The starting design was a nanobody modelled against a largely helical surface of the Tol-pal system protein YbgF from Hyphomicrobiales.

Target sequence: MATLPPGGGPKDQYDLGYGYVLRKDYPLAEQTFRDFLRRYPGDRLALDAQYWLGESLFLQKNFREAADAFLVLTQKAGTNPKGADAFLRLGQSLAALNQKDMACASFAQVGARYPRASVNVKQAVEREQKRVHCL

Starting design: EVQLVESGGGLVQPGGSLRLSCAASGFIFDLFYMSWVRQAPGKGLEWVATINPNGGKTDYVDSVKGRFTISRDNAKKSLYLQMNSLRAEDTAVYYCARPLLKNDPFDYRGQGTLVTVSS

Modelled complex:
């Protein structure tokens, strides 16, 4: 349970959630980042919080809710590089749900929308496209 | 905000043709399956056709197979339904729909376009 005292700021709430991620307490990380997004939806850390919400759900193997969370991130990221990571994880979540065509469509968005994504992200996309048989 | 705006309906005689269009905005169009659904007067909603994200796979309710063709143009964020050999039982309000996943309940965002097939 996220138990920050009243009056804590967005950075404190974010750090609490990230601390739960580091301890691999993904249910508490999930709750803490949901609370962050409810309380501070316009904060500069909101995209990061959305990412860790999705990641916490993904690591719990809650792939439907992970897909929902990453989809929100893809819609809000614009040109922010987190959008590339979001499409990769969205694709992985959809693949785990046996949604091959949507997973492949999500992986393809990285190249189409984020041509300057890191080499690590691009390589991960390529591996996922092979694993899922997108060709 | 997700918006789906249908057009192209009208009055047509049996055996005639119409082409329906749907303009999409507010979401990443080429990520999703898209569907047409219809509601005949006094009846519930009926699924008509579905198309996958890249347009390469389609599926239809048996009653329209061979007569209707679903297609999409991802660059224009548009969905289409070519309706040929129209019959009186095709009379309905046609809605463009976006399911969340392939087999999810439809997300009915548009107001629909009326197709009337009458002698």
């Amino acid at each position: 349970m996220a138990t920050l005292p009243p009056g804590g700021g967005p950075k404190d709430q974010y750090d609490l959630g990230y601390g739960y991620v580091l301890r691999k307490d993904y249910p508490l990380a999930e709750q803490t980042f949901r609370d962050f997004l409810r309380r501070y939806p316009g904060d500069r850390l909101a995209l990061d919080a959305q990412y860790w919400l999705g990641e916490s759900l993904f690591l719990q193997k809650n792939f439907r809710e992970a897909a929902d969370a990453f989809l929100v991130l893809t819609q809000k990221a614009g040109t922010n590089p987190k959008g590339a990571d979001a499409f990769l994880r969205l694709g992985q979540s959809l693949a785990a749900l046996n949604q091959k065509d949507m997973a492949c469509a999500s992986f393809a968005q990285v190249g189409a929308r984020y041509p300057r994504a890191s080499v690590n992200v691009k390589q991960a996309v390529e591996r996922e496209q092979k694993r899922v048989h997108c060709l | 905000e997700v918006q789906l705006v249908e057009s192209g309906g009208g009055l047509v005689q049996p055996g005639g043709s119409l082409r329906l269009s749907c303009a999409a905005s507010g979401f990443i169009f080429d990520l999703f399956y898209m569907s047409w659904v219809r509601q005949a007067p006094g009846k519930g909603l009926e699924w008509v056709a579905t198309i996958n994200p890249n347009g390469g796979k389609t599926d239809y309710v048996d009653s329209v197979k061979g007569r209707f063709t679903i297609s999409r143009d991802n660059a224009k964020k548009s969905l289409y339904l070519q309706m040929n050999s129209l019959r009186a039982e095709d009379t309905a309000v046609y809605y463009c729909a976006r399911p969340l996943l392939k087999n999810d309940p439809f997300d009915y965002r548009g107001q629909g376009t009326l197709v009337t097939v009458s002698s």

Residues are numbered sequentially along each chain, without an antibody numbering scheme. The binder's CDR1 lay across target Phe87, Ala105 and their neighbours, CDR2 gathered around target Asp101, and CDR3 reached target Arg64 and Gln99. All three loops touched target Met102. Every structure and effect described here was computed by prediction, and none was measured.

## Mutant 1: L31F

Binder Leu31, in CDR1, rested against target Ala105 and Ser106. With L31F, the nanobody was predicted to bind far more weakly. The ring left Ala105 and reached target Leu71, Leu90, Leu94 and Met102. Despite these hydrophobic partners, it may have been too bulky for the site.

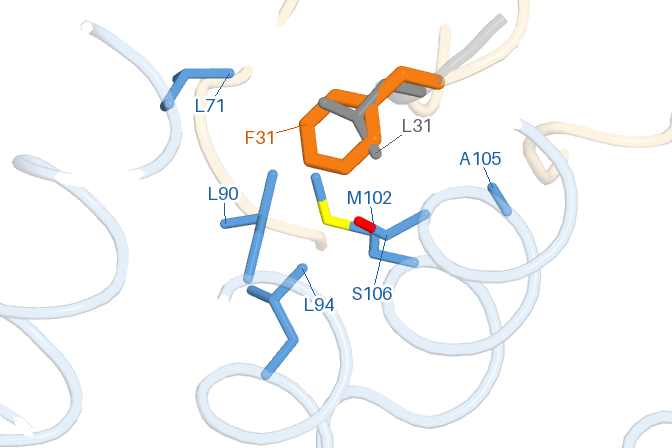
L31F near target Leu71, Leu90, Leu94 and Met102, with the old side chain gray, the new one orange and target residues blue. Each close-up shows one of several predicted models, with close polar atoms joined by dashes; the discussion ignores those that don't recur across predictions.

## Mutant 2: K57D/L101E

Binder Lys57 formed a salt bridge with target Asp101, while binder Leu101 touched target Arg64, Gln99 and Met102. Making both acidic gave much weaker predicted binding, and the nanobody could not be placed reliably. Charge repulsion and lost hydrophobic contact were both plausible causes.

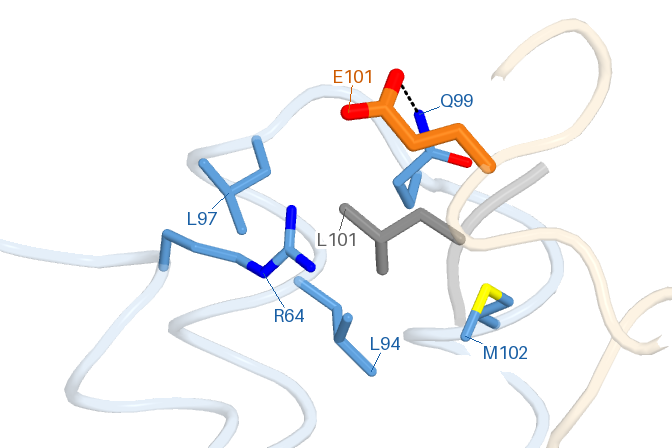
L101E beside target Arg64, Gln99 and Met102.

## Mutant 3: K102P

In CDR3, binder Lys102 made a backbone hydrogen bond to target Gln99. The K102P mutant was predicted to bind more weakly. Proline still touched Gln99, but the bond was gone, perhaps because proline lacks an amide hydrogen and restricts the backbone.

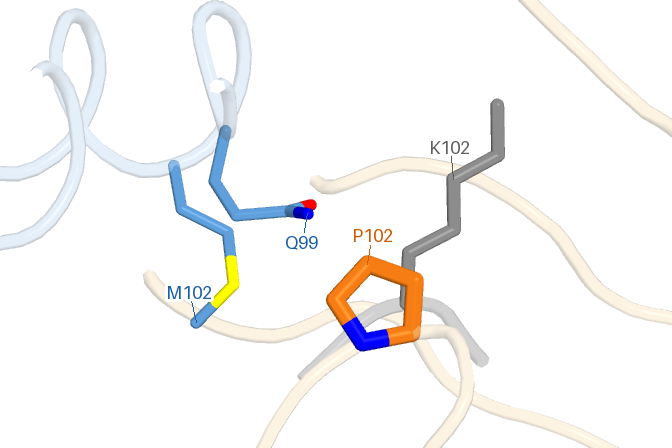
K102P with target Gln99 and Met102.

## Mutant 4: F106P

Binder Phe106, also in CDR3, had no consistent contact with the target. F106P was predicted to bind more tightly and became the parent sequence, the base for further replacements. Proline had no consistent contact either, so contacts did not explain the gain; an effect on loop shape was possible.

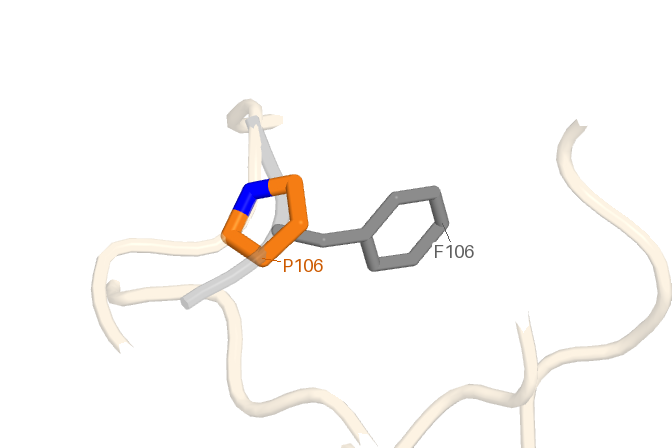
F106P, with no target residue near enough to draw.

## Mutant 5: I28W

Binder Ile28, in CDR1, lay against target Phe87 and Arg113. Predicted binding tightened with I28W, which joined the parent sequence. Tryptophan kept both partners and added packing and a hydrogen bond with target Thr74, although binder Pro53 lost touch with target Ala105. The broad indole probably covered this patch more fully.

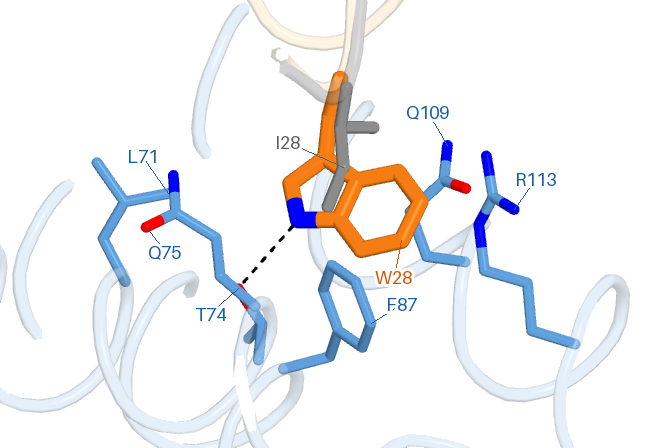
I28W among target Thr74, Phe87 and Arg113.

## Mutant 6: W28E

W28E removed the binder tryptophan that spanned target Thr74, Phe87 and Arg113. This mutant was predicted to bind more weakly than the parent sequence. Glutamate touched Phe87 and formed a salt bridge with Arg113, which apparently did not compensate for losing the ring and the Thr74 contacts.

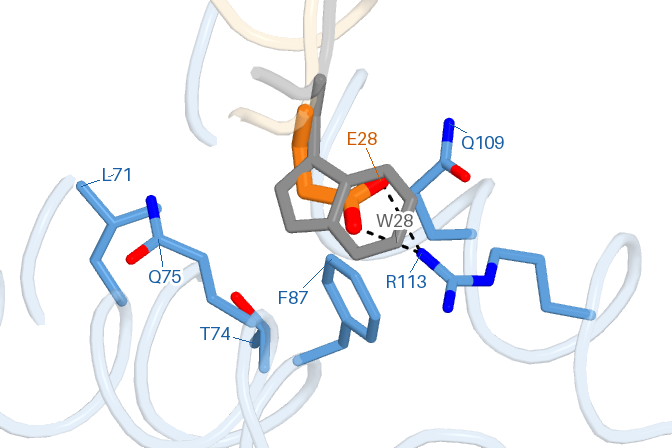
W28E facing target Thr74, Phe87 and Arg113.

## Mutant 7: W28D

W28D put a shorter acid in place of the same tryptophan, with its hydrogen bond to target Thr74. Binding was predicted to weaken, so Trp28 stayed. Aspartate also touched target Phe87 and paired with Arg113, suggesting that coverage mattered more here than complementary charge.

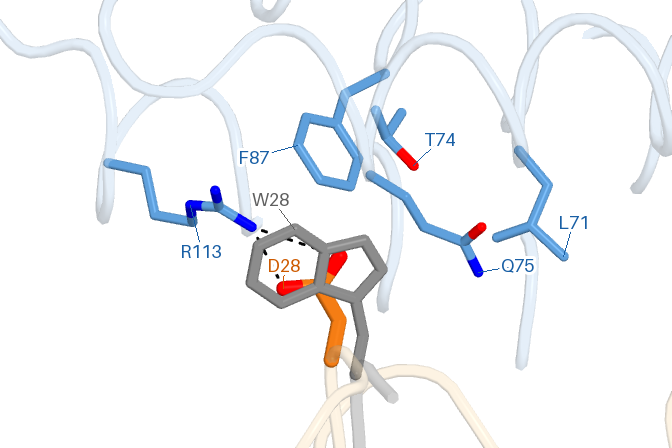
W28D beside target Thr74, Phe87 and Arg113.

## Mutant 8: P53I

Binder Pro53, in CDR2, sat against target Asp101 and Met102. P53I was predicted to bind far more weakly. Isoleucine touched only Asp101, binder Asn52 and Lys57 lost their bonds to that residue, and binder Phe32 left target Met102. Proline may have held the loop in a shape that supported these contacts.

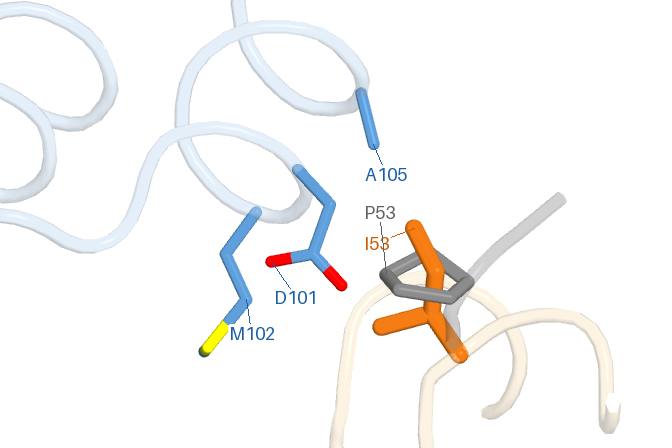
P53I with target Asp101, Met102 and Ala105.

## Mutant 9: L31I/L100K

Binder Leu31 touched target Ala105 and Ser106, whereas binder Leu100 in CDR3 only grazed target Arg64, Asp68 and Met102. The double mutant was predicted to bind more tightly, and both replacements were carried forward. Ile31 added contacts with target Phe87 and Gln109, and Lys100 formed a salt bridge with target Asp68. Better fit, charge pairing or both could have been responsible.

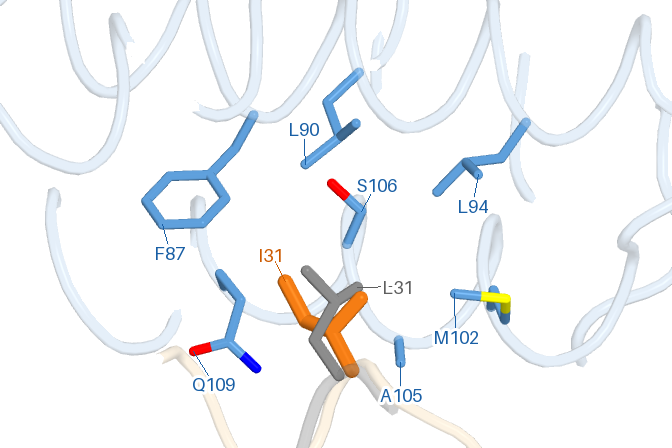
L31I among target Phe87, Ala105, Ser106 and Gln109.

## Mutant 10: I31P

Binder Ile31 nestled among target Phe87, Ala105, Ser106 and Gln109. Predicted binding fell sharply with I31P. Proline merely brushed target Met102 and Ala105. Elsewhere, the hydrogen bond from binder Trp28 moved to the backbone of target Thr74, binder Phe32 traded target Met102 for Leu71, and binder Lys77 approached the similarly charged target Arg113. Lost packing and a distorted CDR1 were likely causes.

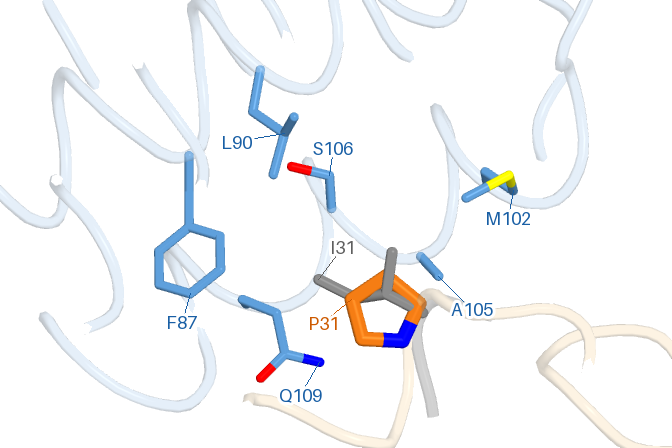
I31P near target Phe87, Met102 and Ala105.

## Mutant 11: L101I

Binder Leu101 leaned on target Arg64, Gln99 and Met102. L101I was predicted to bind about as tightly as the parent sequence and was not kept. Isoleucine met the same partners, so either branching pattern seemed acceptable.

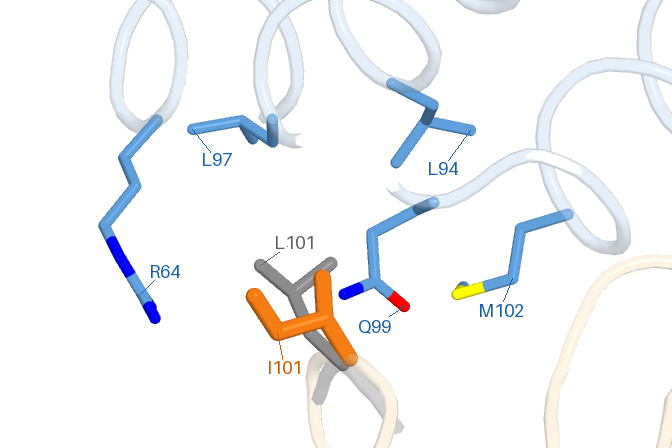
L101I against target Arg64, Gln99 and Met102.

## Mutant 12: K100R

Binder Lys100 was paired with target Asp68. K100R left predicted binding essentially unchanged, and lysine stayed. Arginine preserved the salt bridge but came close to target Arg64, whose positive charge may have offset any benefit.

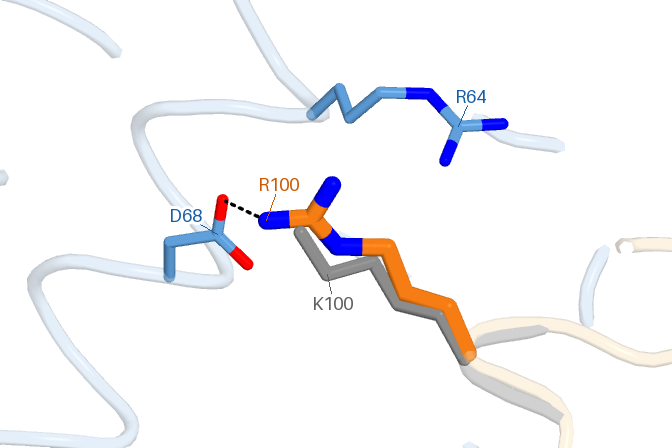
K100R with target Arg64 and Asp68.

## Mutant 13: K102R

K102R replaced the binder lysine that made a backbone hydrogen bond to target Gln99. Predicted binding hardly moved, and the parent sequence stood. Arginine kept the bond that proline had lost, consistent with the backbone mattering most here.

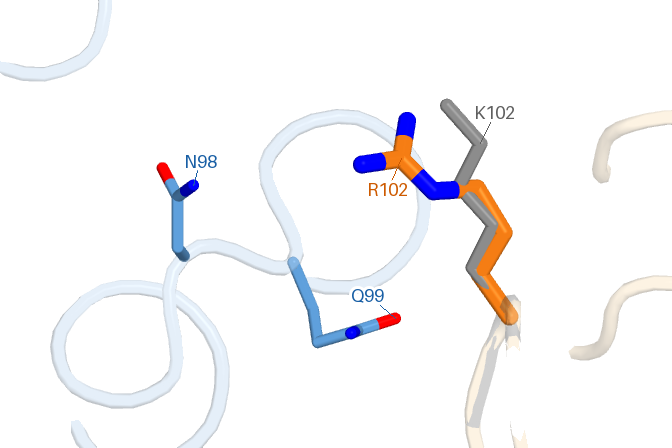
K102R beside target Asn98 and Gln99.

## Mutant 14: D30L/I31L

Binder Asp30 hydrogen-bonded to target Gln109, and binder Ile31 touched target Phe87, Ala105, Ser106 and Gln109. D30L/I31L was predicted to bind about equally well and was not adopted. Leu30 rested on Gln109, while Leu31 retained only Ala105 and Ser106. This hinted that isoleucine was not essential, although the two replacements could have offset each other.

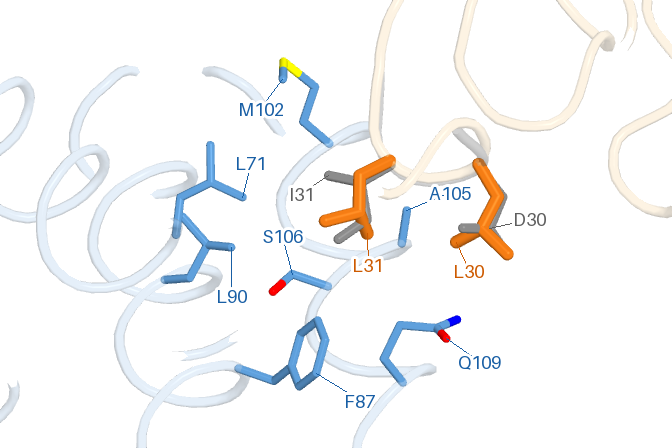
D30L/I31L near target Phe87, Ala105, Ser106 and Gln109.

## Mutant 15: I31L/L101P

This pair replaced binder Ile31, which contacted the patch around target Ala105, and binder Leu101, which touched target Arg64, Gln99 and Met102. The mutant was predicted to bind far more weakly, with no dependable placement on the target. Since Leu31 had been tolerated in other designs, disruption of CDR3 by proline was the likelier cause, though L101P was never tried alone.

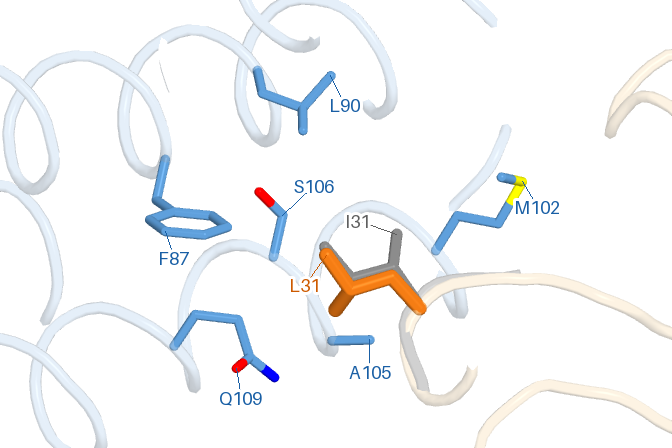
I31L, with the mutant laid onto the earlier design's pose, near target Phe87, Ala105 and Ser106.

## Mutant 16: D30G

D30G removed the binder side chain that hydrogen-bonded to target Gln109. The prediction was for similar binding, and Asp30 remained. Glycine only skimmed target Ala105, while binder Phe32 gained contact with target Leu71. The hydrogen bond appeared dispensable.

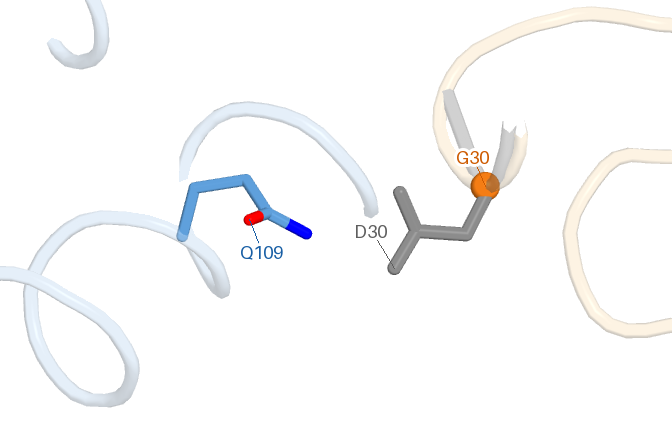
D30G beside target Gln109.

## Mutant 17: D104E

Binder Asp104, in CDR3, formed a salt bridge with target Arg64. D104E made no appreciable difference to predicted binding and was set aside. Glutamate kept the bridge, although binder Leu101 lost contact with Arg64. Either acid seemed able to reach.

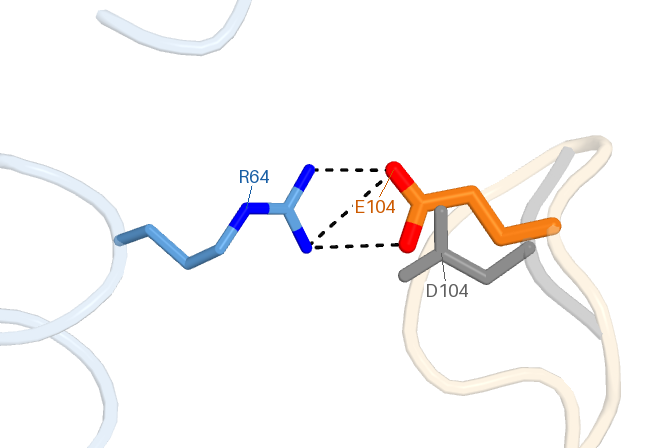
D104E facing target Arg64.

## Mutant 18: D30S

D30S exchanged binder Asp30, the hydrogen-bond partner of target Gln109, for a small neutral residue. The mutant was predicted to bind much like the parent sequence, which was retained. Serine preserved the bond, and the result suggested that negative charge was unnecessary here.

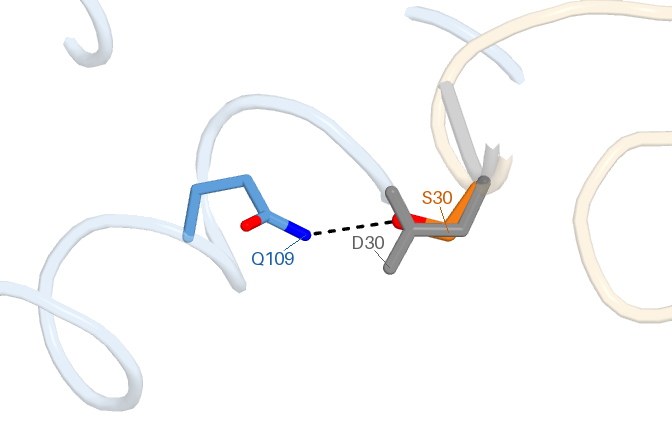
D30S with target Gln109.

## The final design and what the target favored

The best design was I28W/L31I/L100K/F106P. It was predicted to bind far more tightly than the starting design, with a confidently modelled interface.

Final sequence: EVQLVESGGGLVQPGGSLRLSCAASGFWFDIFYMSWVRQAPGKGLEWVATINPNGGKTDYVDSVKGRFTISRDNAKKSLYLQMNSLRAEDTAVYYCARPKLKNDPPDYRGQGTLVTVSS

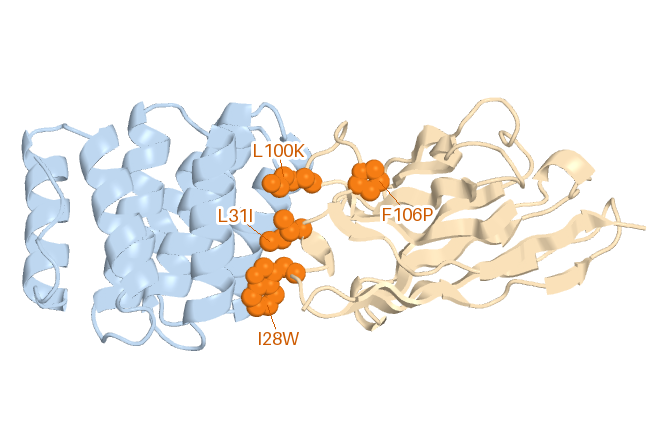
The final complex, with the target pale blue, the binder pale orange and the side chains of I28W/L31I/L100K/F106P as orange spheres.

In CDR1, the predictions favored tryptophan at binder position 28, covering target Thr74, Gln75, Phe87 and Arg113, and a medium aliphatic side chain at 31 against target Ala105 and Ser106. Position 30 accepted varied chemistry. Binder Tyr33 and Asn52, which were never varied, hydrogen-bonded to target Asp101, with proline favored beside them at 53.

In CDR3, they favored a positive charge at binder position 100 facing target Asp68, although its benefit was never separated from that of Ile31. Leucine or isoleucine suited 101, lysine or arginine at 102 kept the backbone bond to target Gln99, and either acid at 104 paired with target Arg64. Proline was preferred at 106 without consistently touching the target.

The predictions argued against acids at binder position 28, phenylalanine or proline at 31, isoleucine at 53 and proline at 102. On the evidence of double mutants only, they also disfavored an acid at 57 and an acid or proline at 101.